# A nanobody against a desulfoferrodoxin iron-binding domain

The target was a bacterial protein containing a desulfoferrodoxin ferrous iron-binding domain, and the binder was a nanobody (VHH). Residues are numbered sequentially along each chain, not by an antibody scheme.

Target sequence: MKRRGFLQTGLVAAGAALALPVRTFGADCADMAGGLYYTVESPGRWAAKAAGHAPNVSVRSGADGAILQVVTGHEMKPFEHYIIKHVVLNDRFRFVSETMFDPTSGKAPVSEFHVGNYRGKLYVLSVCNKHDTWLKEVDLT

Starting nanobody: DVQLVESGGGLVQPGGSLRLSCAASESISSSKFIAWYRQGPGEQRELVAVILRDGSTDYADSVKGRFTISRDNAKNMVYLLMSNLRPEDTAVYYCNRNLDGPWGQGTQVTVSS

Predicted starting complex, target first:
């Protein structure tokens, strides 16, 4: 596609330059599932790992708004194979909150996030030290 | 789909104890986690306790030190031992594995003087 050149009016010269993006990053975030991050629906190279890696999210209302309770059904072998953290992102994939896990504590990778009056989509991540980042979408209506 | 059936609820005085049982229709030895949830009147379900396949556990802050989750893979059972019960523990209690459906009927726990 060609855009008109730009000529300015000091001379009788007409034309328009194509205004092309100087730096184009054409990746759609939806195209990243199964490669950059993983979901139950798009597990990519980790097809057999979804049940133990995808975060399981339940939602309830508290006094101060919505609360997410997150479980990853994964063992916590210190520094060998464990869930590093849970992360909550907003609908623009911006950081909201995280819980870091201590794999030596003997506790399950369970977290709670108080997200207040937020409405719309949130993305919950579960990050494994061996099997990458797993994402679950949650819709707060 | 694994069917889970809750039992052991009842009416109990404050400070009392109950043991809830969750019977599975299939083996639970491969389940990634099994958890107890509760739903008070007009409330949504909340996570109460979780047990993973490796035996690790966690609890909601409101029940820490009072409730104990355990599993018996040979019997396909998960238990919730509740002690020092309070009126705010009144709810229908549900178990679920891997937080996938379906939910059972639950078992009512009522803590009242």
């Amino acid at each position: 596609m060609k855009r008109r050149g730009f000529l300015q009016t000091g001379l009788v010269a007409a034309g328009a330059a194509l205004a092309l993006p100087v730096r184009t990053f054409g990746a759609d975030c939806a195209d990243m599932a199964g490669g950059l991050y993983y979901t139950v629906e798009s597990p990519g190279r980790w097809a057999a790992k979804a049940a133990g890696h995808a975060p399981n999210v339940s939602v309830r209302s508290g006094a101060d708004g919505a609360i997410l309770q997150v479980v990853t059904g994964h063992e916590m072998k210190p520094f060998e194979h464990y869930i590093i953290k849970h992360v909550v992102l907003n609908d623009r994939f911006r950081f909201v909150s995280e819980t870091m896990f201590d794999p030596t504590s003997g506790k399950a990778p369970v977290s709670e996030f108080h997200v207040g009056n937020y409405r719309g989509k949130l993305y919950v991540l579960s990050v494994c030290n061996k099997h990458d980042t797993w994402l679950k979408e949650v819709d707060l209506t | 789909d694994v069917q889970l059936v809750e039992s052991g609820g009842g009416l109990v005085q404050p400070g009392g104890s109950l043991r809830l049982s969750c019977a599975a229709s299939e083996s639970i030895s491969s389940s990634k986690f099994i958890a107890w949830y509760r739903q008070g009147p007009g409330e949504q379900r909340e996570l109460v306790a979780v047990i993973l396949r490796d035996g690790s556990t966690d609890y909601a802050d409101s029940v820490k030190g009072r409730f104990t989750i355990s599993r018996d893979n040979a019997k396909n059972m998960v238990y919730l031992l509740m002690s020092n019960l309070r009126p705010e523990d009144t709810a229908v209690y549900y178990c679920n594995r891997n937080l996938d459906g379906p939910w059972g009927q639950g078992t009512q726990v009522t803590v009242s003087s």

The site on the target spanned a strand face, including Asn56 to Ser61, Gln69, Val71 and Val110. Beside it lay helical Ala51 and Gly52 and two loops, Thr72 to Glu75 and Gly106 to Pro109. All structures and binding effects described here were computed, not measured.

## Candidate 1: K32P

K32P, in CDR1, was predicted to be harmful relative to the starting design. Lys32 had lain against the target's Gly52 and Gly73, whereas proline touched Ala51 and Gly73. Glycines leave backbone exposed, and a long side chain may have covered this surface better than a compact ring.

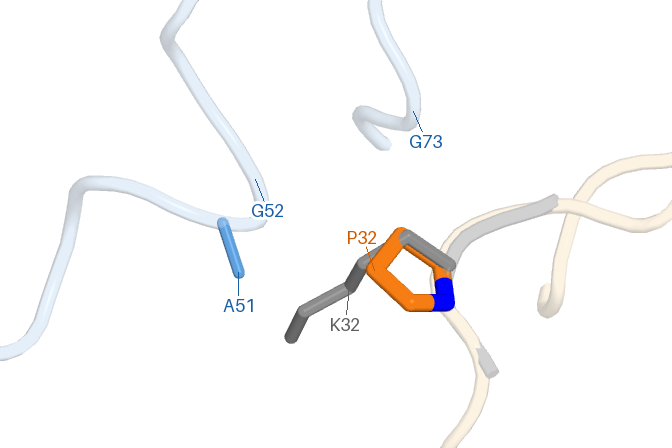
K32P is shown beside target Ala51, Gly52 and Gly73, with the old side chain gray, the new one orange and target residues blue. In every panel, a dashed line is a polar contact in that particular model; the text counts only contacts that most of the models share.

## Candidate 2: V50I+L52I

The CDR2 pair V50I+L52I was predicted to be very harmful, and no reliable pose emerged. Val50 had grazed the target's Val71, Ala108 and Val110, while Leu52 had rested on Ala108 and Pro109. Both substitutions preserved hydrophobicity, suggesting that shape mattered, though their effects could not be separated.

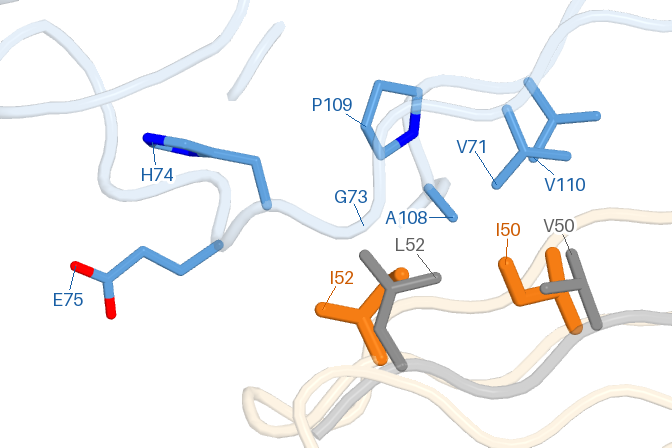
V50I+L52I is shown near target Val71, Ala108, Pro109 and Val110.

## Candidate 3: D58N

D58N, in CDR2, was predicted to be helpful. Asp58 had packed against the target's Val110. Asparagine kept that contact, reached Lys107 and hydrogen-bonded to the Ala108 backbone. Its amide can donate a hydrogen bond, unlike a carboxylate, and is probably easier to bury beside valine. The binder's Val50 and Leu99 also settled onto Val71, although Leu52 left Pro109. This became the best design so far.

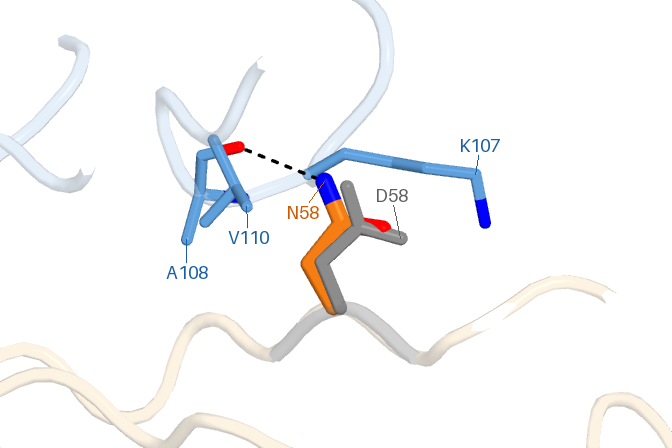
D58N is shown with target Lys107, Ala108 and Val110.

## Candidate 4: L52R

For L52R, the predicted effect was severely harmful. Leu52 had sat against the target's Ala108, but with arginine the complex could not be placed with confidence. A long, charged side chain was probably ill suited to this nonpolar contact.

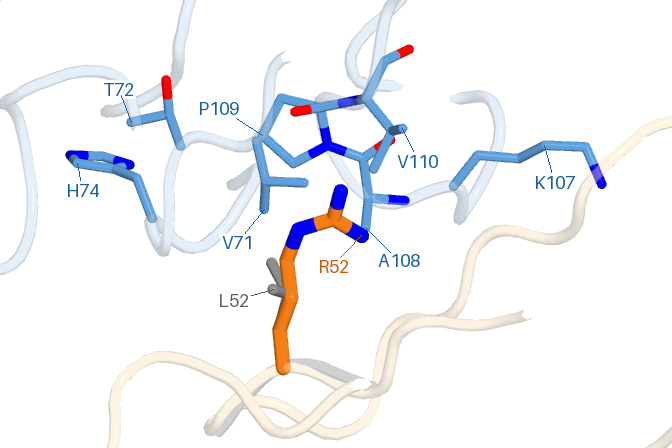
L52R is overlaid on the earlier design's pose, near target Val71, Lys107, Ala108 and Pro109.

## Candidate 5: K32G

K32G was predicted to be strongly harmful. Lys32 had by now covered the target's Ala51, Gly52 and Gly73, while glycine only brushed Gly73. The loss of that cover apparently outweighed a new hydrogen bond from the binder's Asp54 to the target's Met76 backbone.

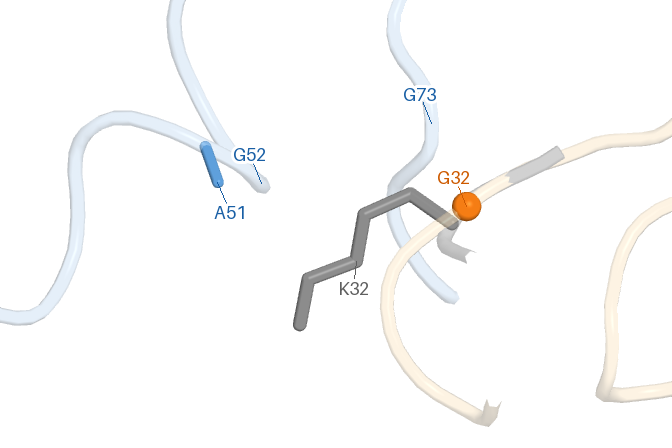
K32G is shown beside target Ala51, Gly52 and Gly73.

## Candidate 6: S56F+N58D

Together, S56F+N58D were predicted to be very harmful. In CDR2, Ser56 had only skimmed the target's Gly106, Lys107 and Ala108, whereas phenylalanine pressed against these and Met76. Restoring Asp58, however, gave up the Lys107 contact and the Ala108 hydrogen bond. That reversal of a helpful substitution may explain part of the decline.

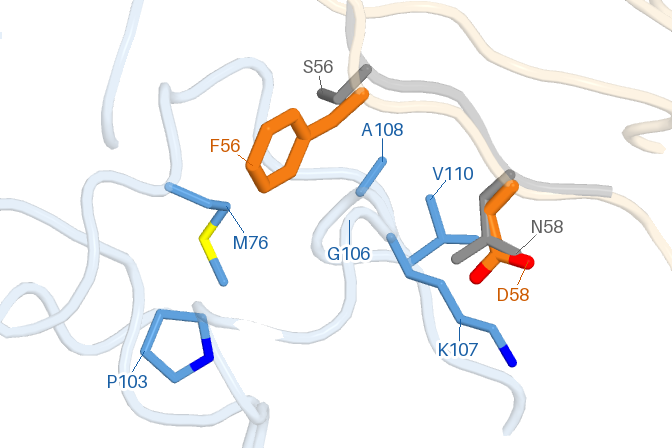
S56F+N58D is shown with target Met76, Gly106, Lys107, Ala108 and Val110.

## Candidate 7: V50F

V50F was predicted to be highly harmful, leaving no dependable model of the complex. Val50 had nestled against the target's Val71 and Val110, where there was probably too little room for an aromatic ring.

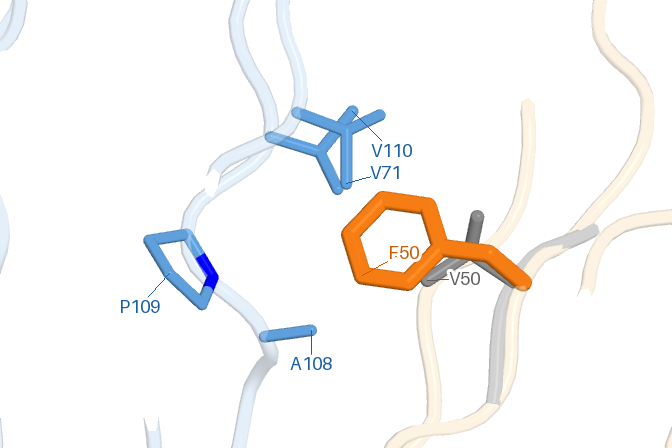
V50F is overlaid on the earlier design's pose, near target Val71, Ala108 and Val110.

## Candidate 8: S56F+T57Q

A strongly harmful effect was predicted for S56F+T57Q, both in CDR2. Gln57 kept threonine's backbone hydrogen bond to the target's Ala108, and Phe56 again lay against Met76 and Gly106 to Ala108. These contacts did not explain the result. Phe56 was common to two poor candidates, which made it suspect, but it was never tested alone.

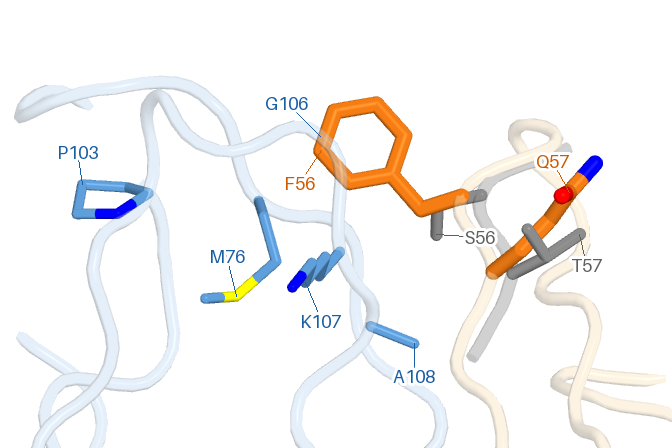
S56F+T57Q is shown with target Met76, Gly106, Lys107 and Ala108.

## Candidate 9: S56P

S56P was predicted to be helpful and was carried forward alongside D58N. Like serine, proline made only glancing contact with the target's Gly106 to Ala108. Elsewhere, the binder's Phe33 and Leu52 reached Gly73, while Leu99 left Val71. Proline restricts the backbone, so it may have held CDR2 in a shape that suited the site.

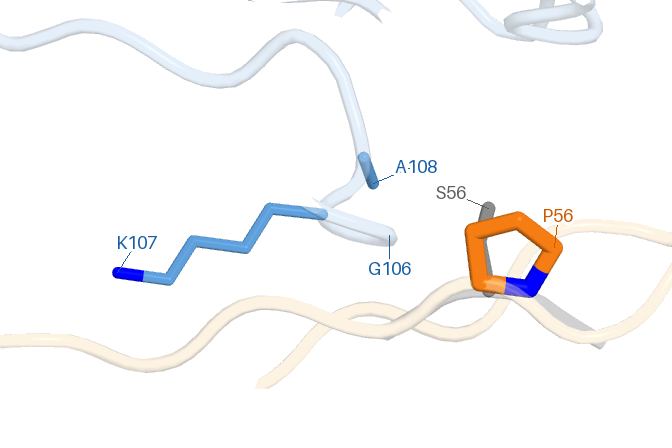
S56P is shown beside target Gly106, Lys107 and Ala108.

## Candidate 10: K32S+L52N

The combination K32S+L52N was predicted to be severely harmful. Ser32 retained only Gly73 of lysine's target partners. Asn52 gave up leucine's packing on Ala108 but hydrogen-bonded to the backbone of the target's Thr72 and His74. The framework's Leu47 also lost its backbone hydrogen bond to Gln69. The new polar contacts apparently could not offset these losses.

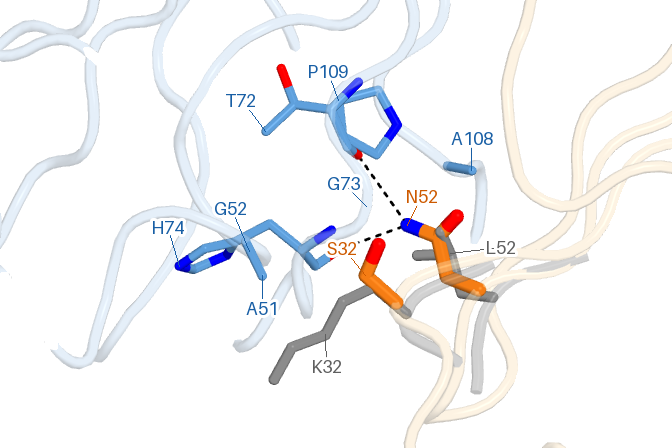
K32S+L52N is shown with target Ala51, Gly52, Thr72, Gly73, His74 and Ala108.

## Candidate 11: K32Q+L99R

K32Q+L99R was predicted to be harmful. Gln32 still touched the target's Gly52 and Gly73 but missed Ala51. In CDR3, Leu99 had leaned on the target's Asn56, whereas arginine found no stable partner. The framework's Gln44 also let go of target Arg60 and Ser61. Either substitution could have been responsible.

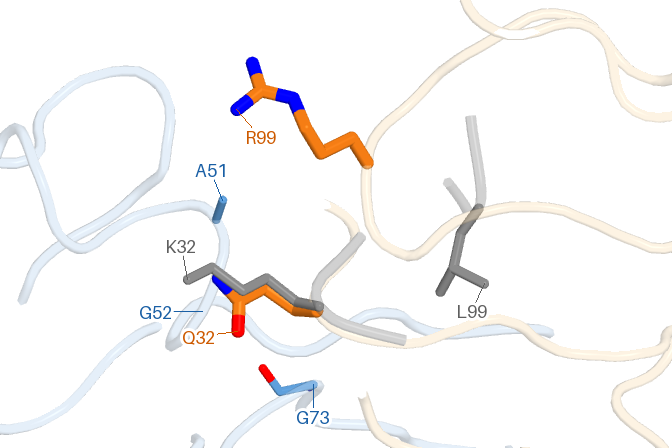
K32Q+L99R is shown with the old binder laid onto the new pose, near target Ala51, Gly52 and Gly73.

## Candidate 12: V50M

The prediction for V50M was harmful. Methionine kept valine's contact with the target's Val71 but not with Val110, and the nanobody shifted. Its Leu52 reached Glu75 and Met76, while Lys32 came away from Ala51, Gly52 and Gly73. As with phenylalanine, the extra size seemed hard to accommodate.

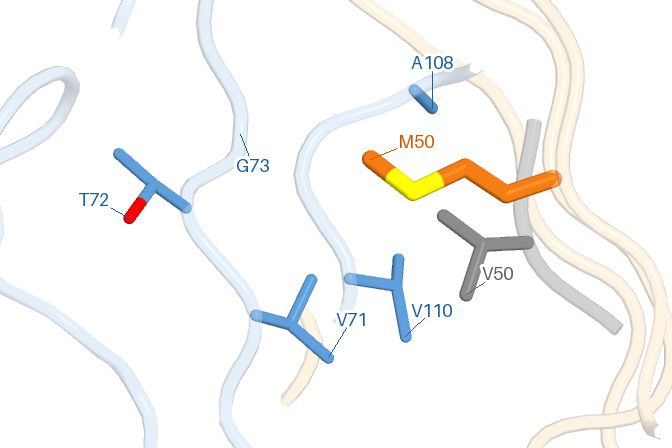
V50M is shown near target Val71, Gly73, Ala108 and Val110.

## Candidate 13: K32Y+D54S

K32Y+D54S was predicted to be helpful, and both substitutions joined the best design so far. Tyr32 covered the target's Ala51, Gly52 and Gly73 as lysine had, with a flat ring suited to exposed backbone. In CDR2, Asp54 had sat near the like-charged target Glu75, whereas neutral serine packed against it, presumably relieving repulsion. Neither substitution could be credited alone. The framework's Arg45 gained a backbone hydrogen bond to Gln69, while Asn58 lost its bond to Ala108, which was thus apparently dispensable here.

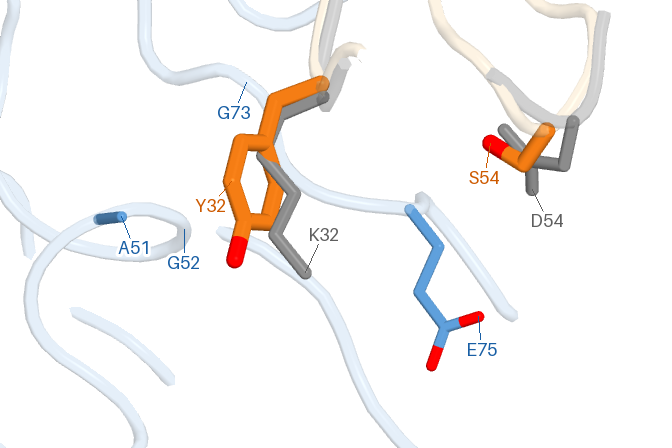
K32Y+D54S is shown with target Ala51, Gly52, Gly73 and Glu75.

## Candidate 14: Y32F+F33V

In CDR1, Y32F+F33V was predicted to be harmful. Phe32 left the target's Ala51 and Gly52, merely brushing Gly73 and Glu75. Val33 kept Gly73 but lacked phenylalanine's contacts with target Asn56 and Val71, and the binder's Gln44 detached from Arg60 and Ser61. The missing hydroxyl, the smaller neighbor or both may have loosened the loop's fit.

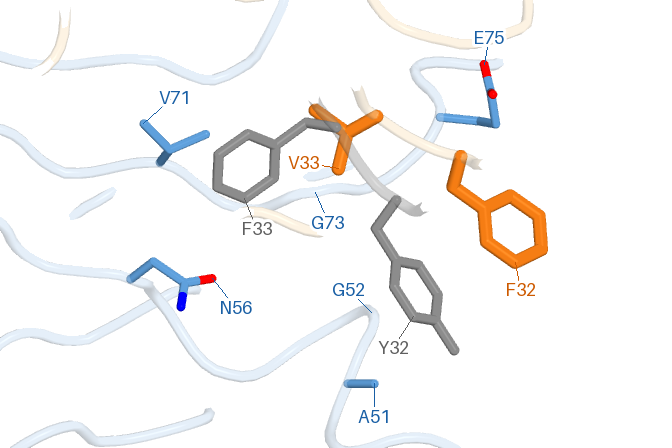
Y32F+F33V is shown with target Ala51, Gly52, Asn56, Val71, Gly73 and Glu75.

## Candidate 15: F33S+N58M

F33S+N58M was predicted to be very harmful and yielded no trustworthy pose. Phe33 had bridged the target's Asn56, Val71 and Gly73, and the binder's Asn58 had rested on Val110. Losing the ring was a plausible cause, but methionine may also have contributed.

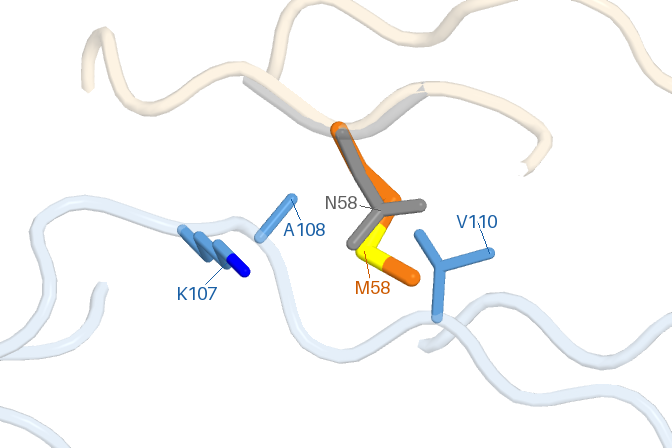
N58M is overlaid on the earlier design's pose, near target Lys107, Ala108 and Val110.

## The resulting design

Candidate 13 was the best overall, carrying K32Y+D54S+S56P+D58N. It was predicted to bind far better than the starting design, and its interface was modelled with confidence.

Final nanobody: DVQLVESGGGLVQPGGSLRLSCAASESISSSYFIAWYRQGPGEQRELVAVILRSGPTNYADSVKGRFTISRDNAKNMVYLLMSNLRPEDTAVYYCNRNLDGPWGQGTQVTVSS

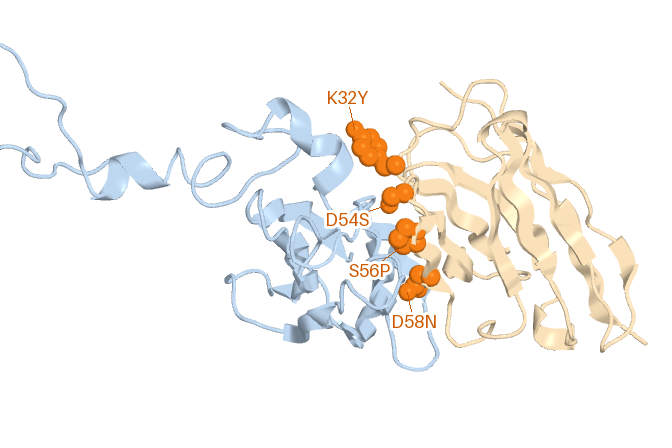
The whole final complex is shown with the target pale blue, the binder pale orange and the side chains that differ from the start as orange spheres.

## What the target wants from a binder

The predictions favored a closely fitted, nonpolar center: the binder's Phe33 and Val50 on target Val71, Val50 also on Val110, and Leu52 on Gly73, Ala108 and Pro109. Binder position 32 did best with a side chain spanning Ala51, Gly52 and Gly73, as lysine and tyrosine did. In CDR2, they favored proline at 56, neutral asparagine at 58 and, less certainly, serine at 54 beside the target's Glu75.

The best design also relied on backbone hydrogen bonds from its Thr57 to Ala108 and from Arg45 and Leu47 to Gln69. Its Gln44 met target Arg60 and Ser61, and Leu99 lay along the target's Asn56 to Ser58.

The predictions argued against enlarging binder position 50, placing arginine at 52, or using glycine or proline at 32. Shrinking Phe33, adding bulk at 56 and placing arginine at 99 also accompanied poorer predictions, though only in combination with other substitutions.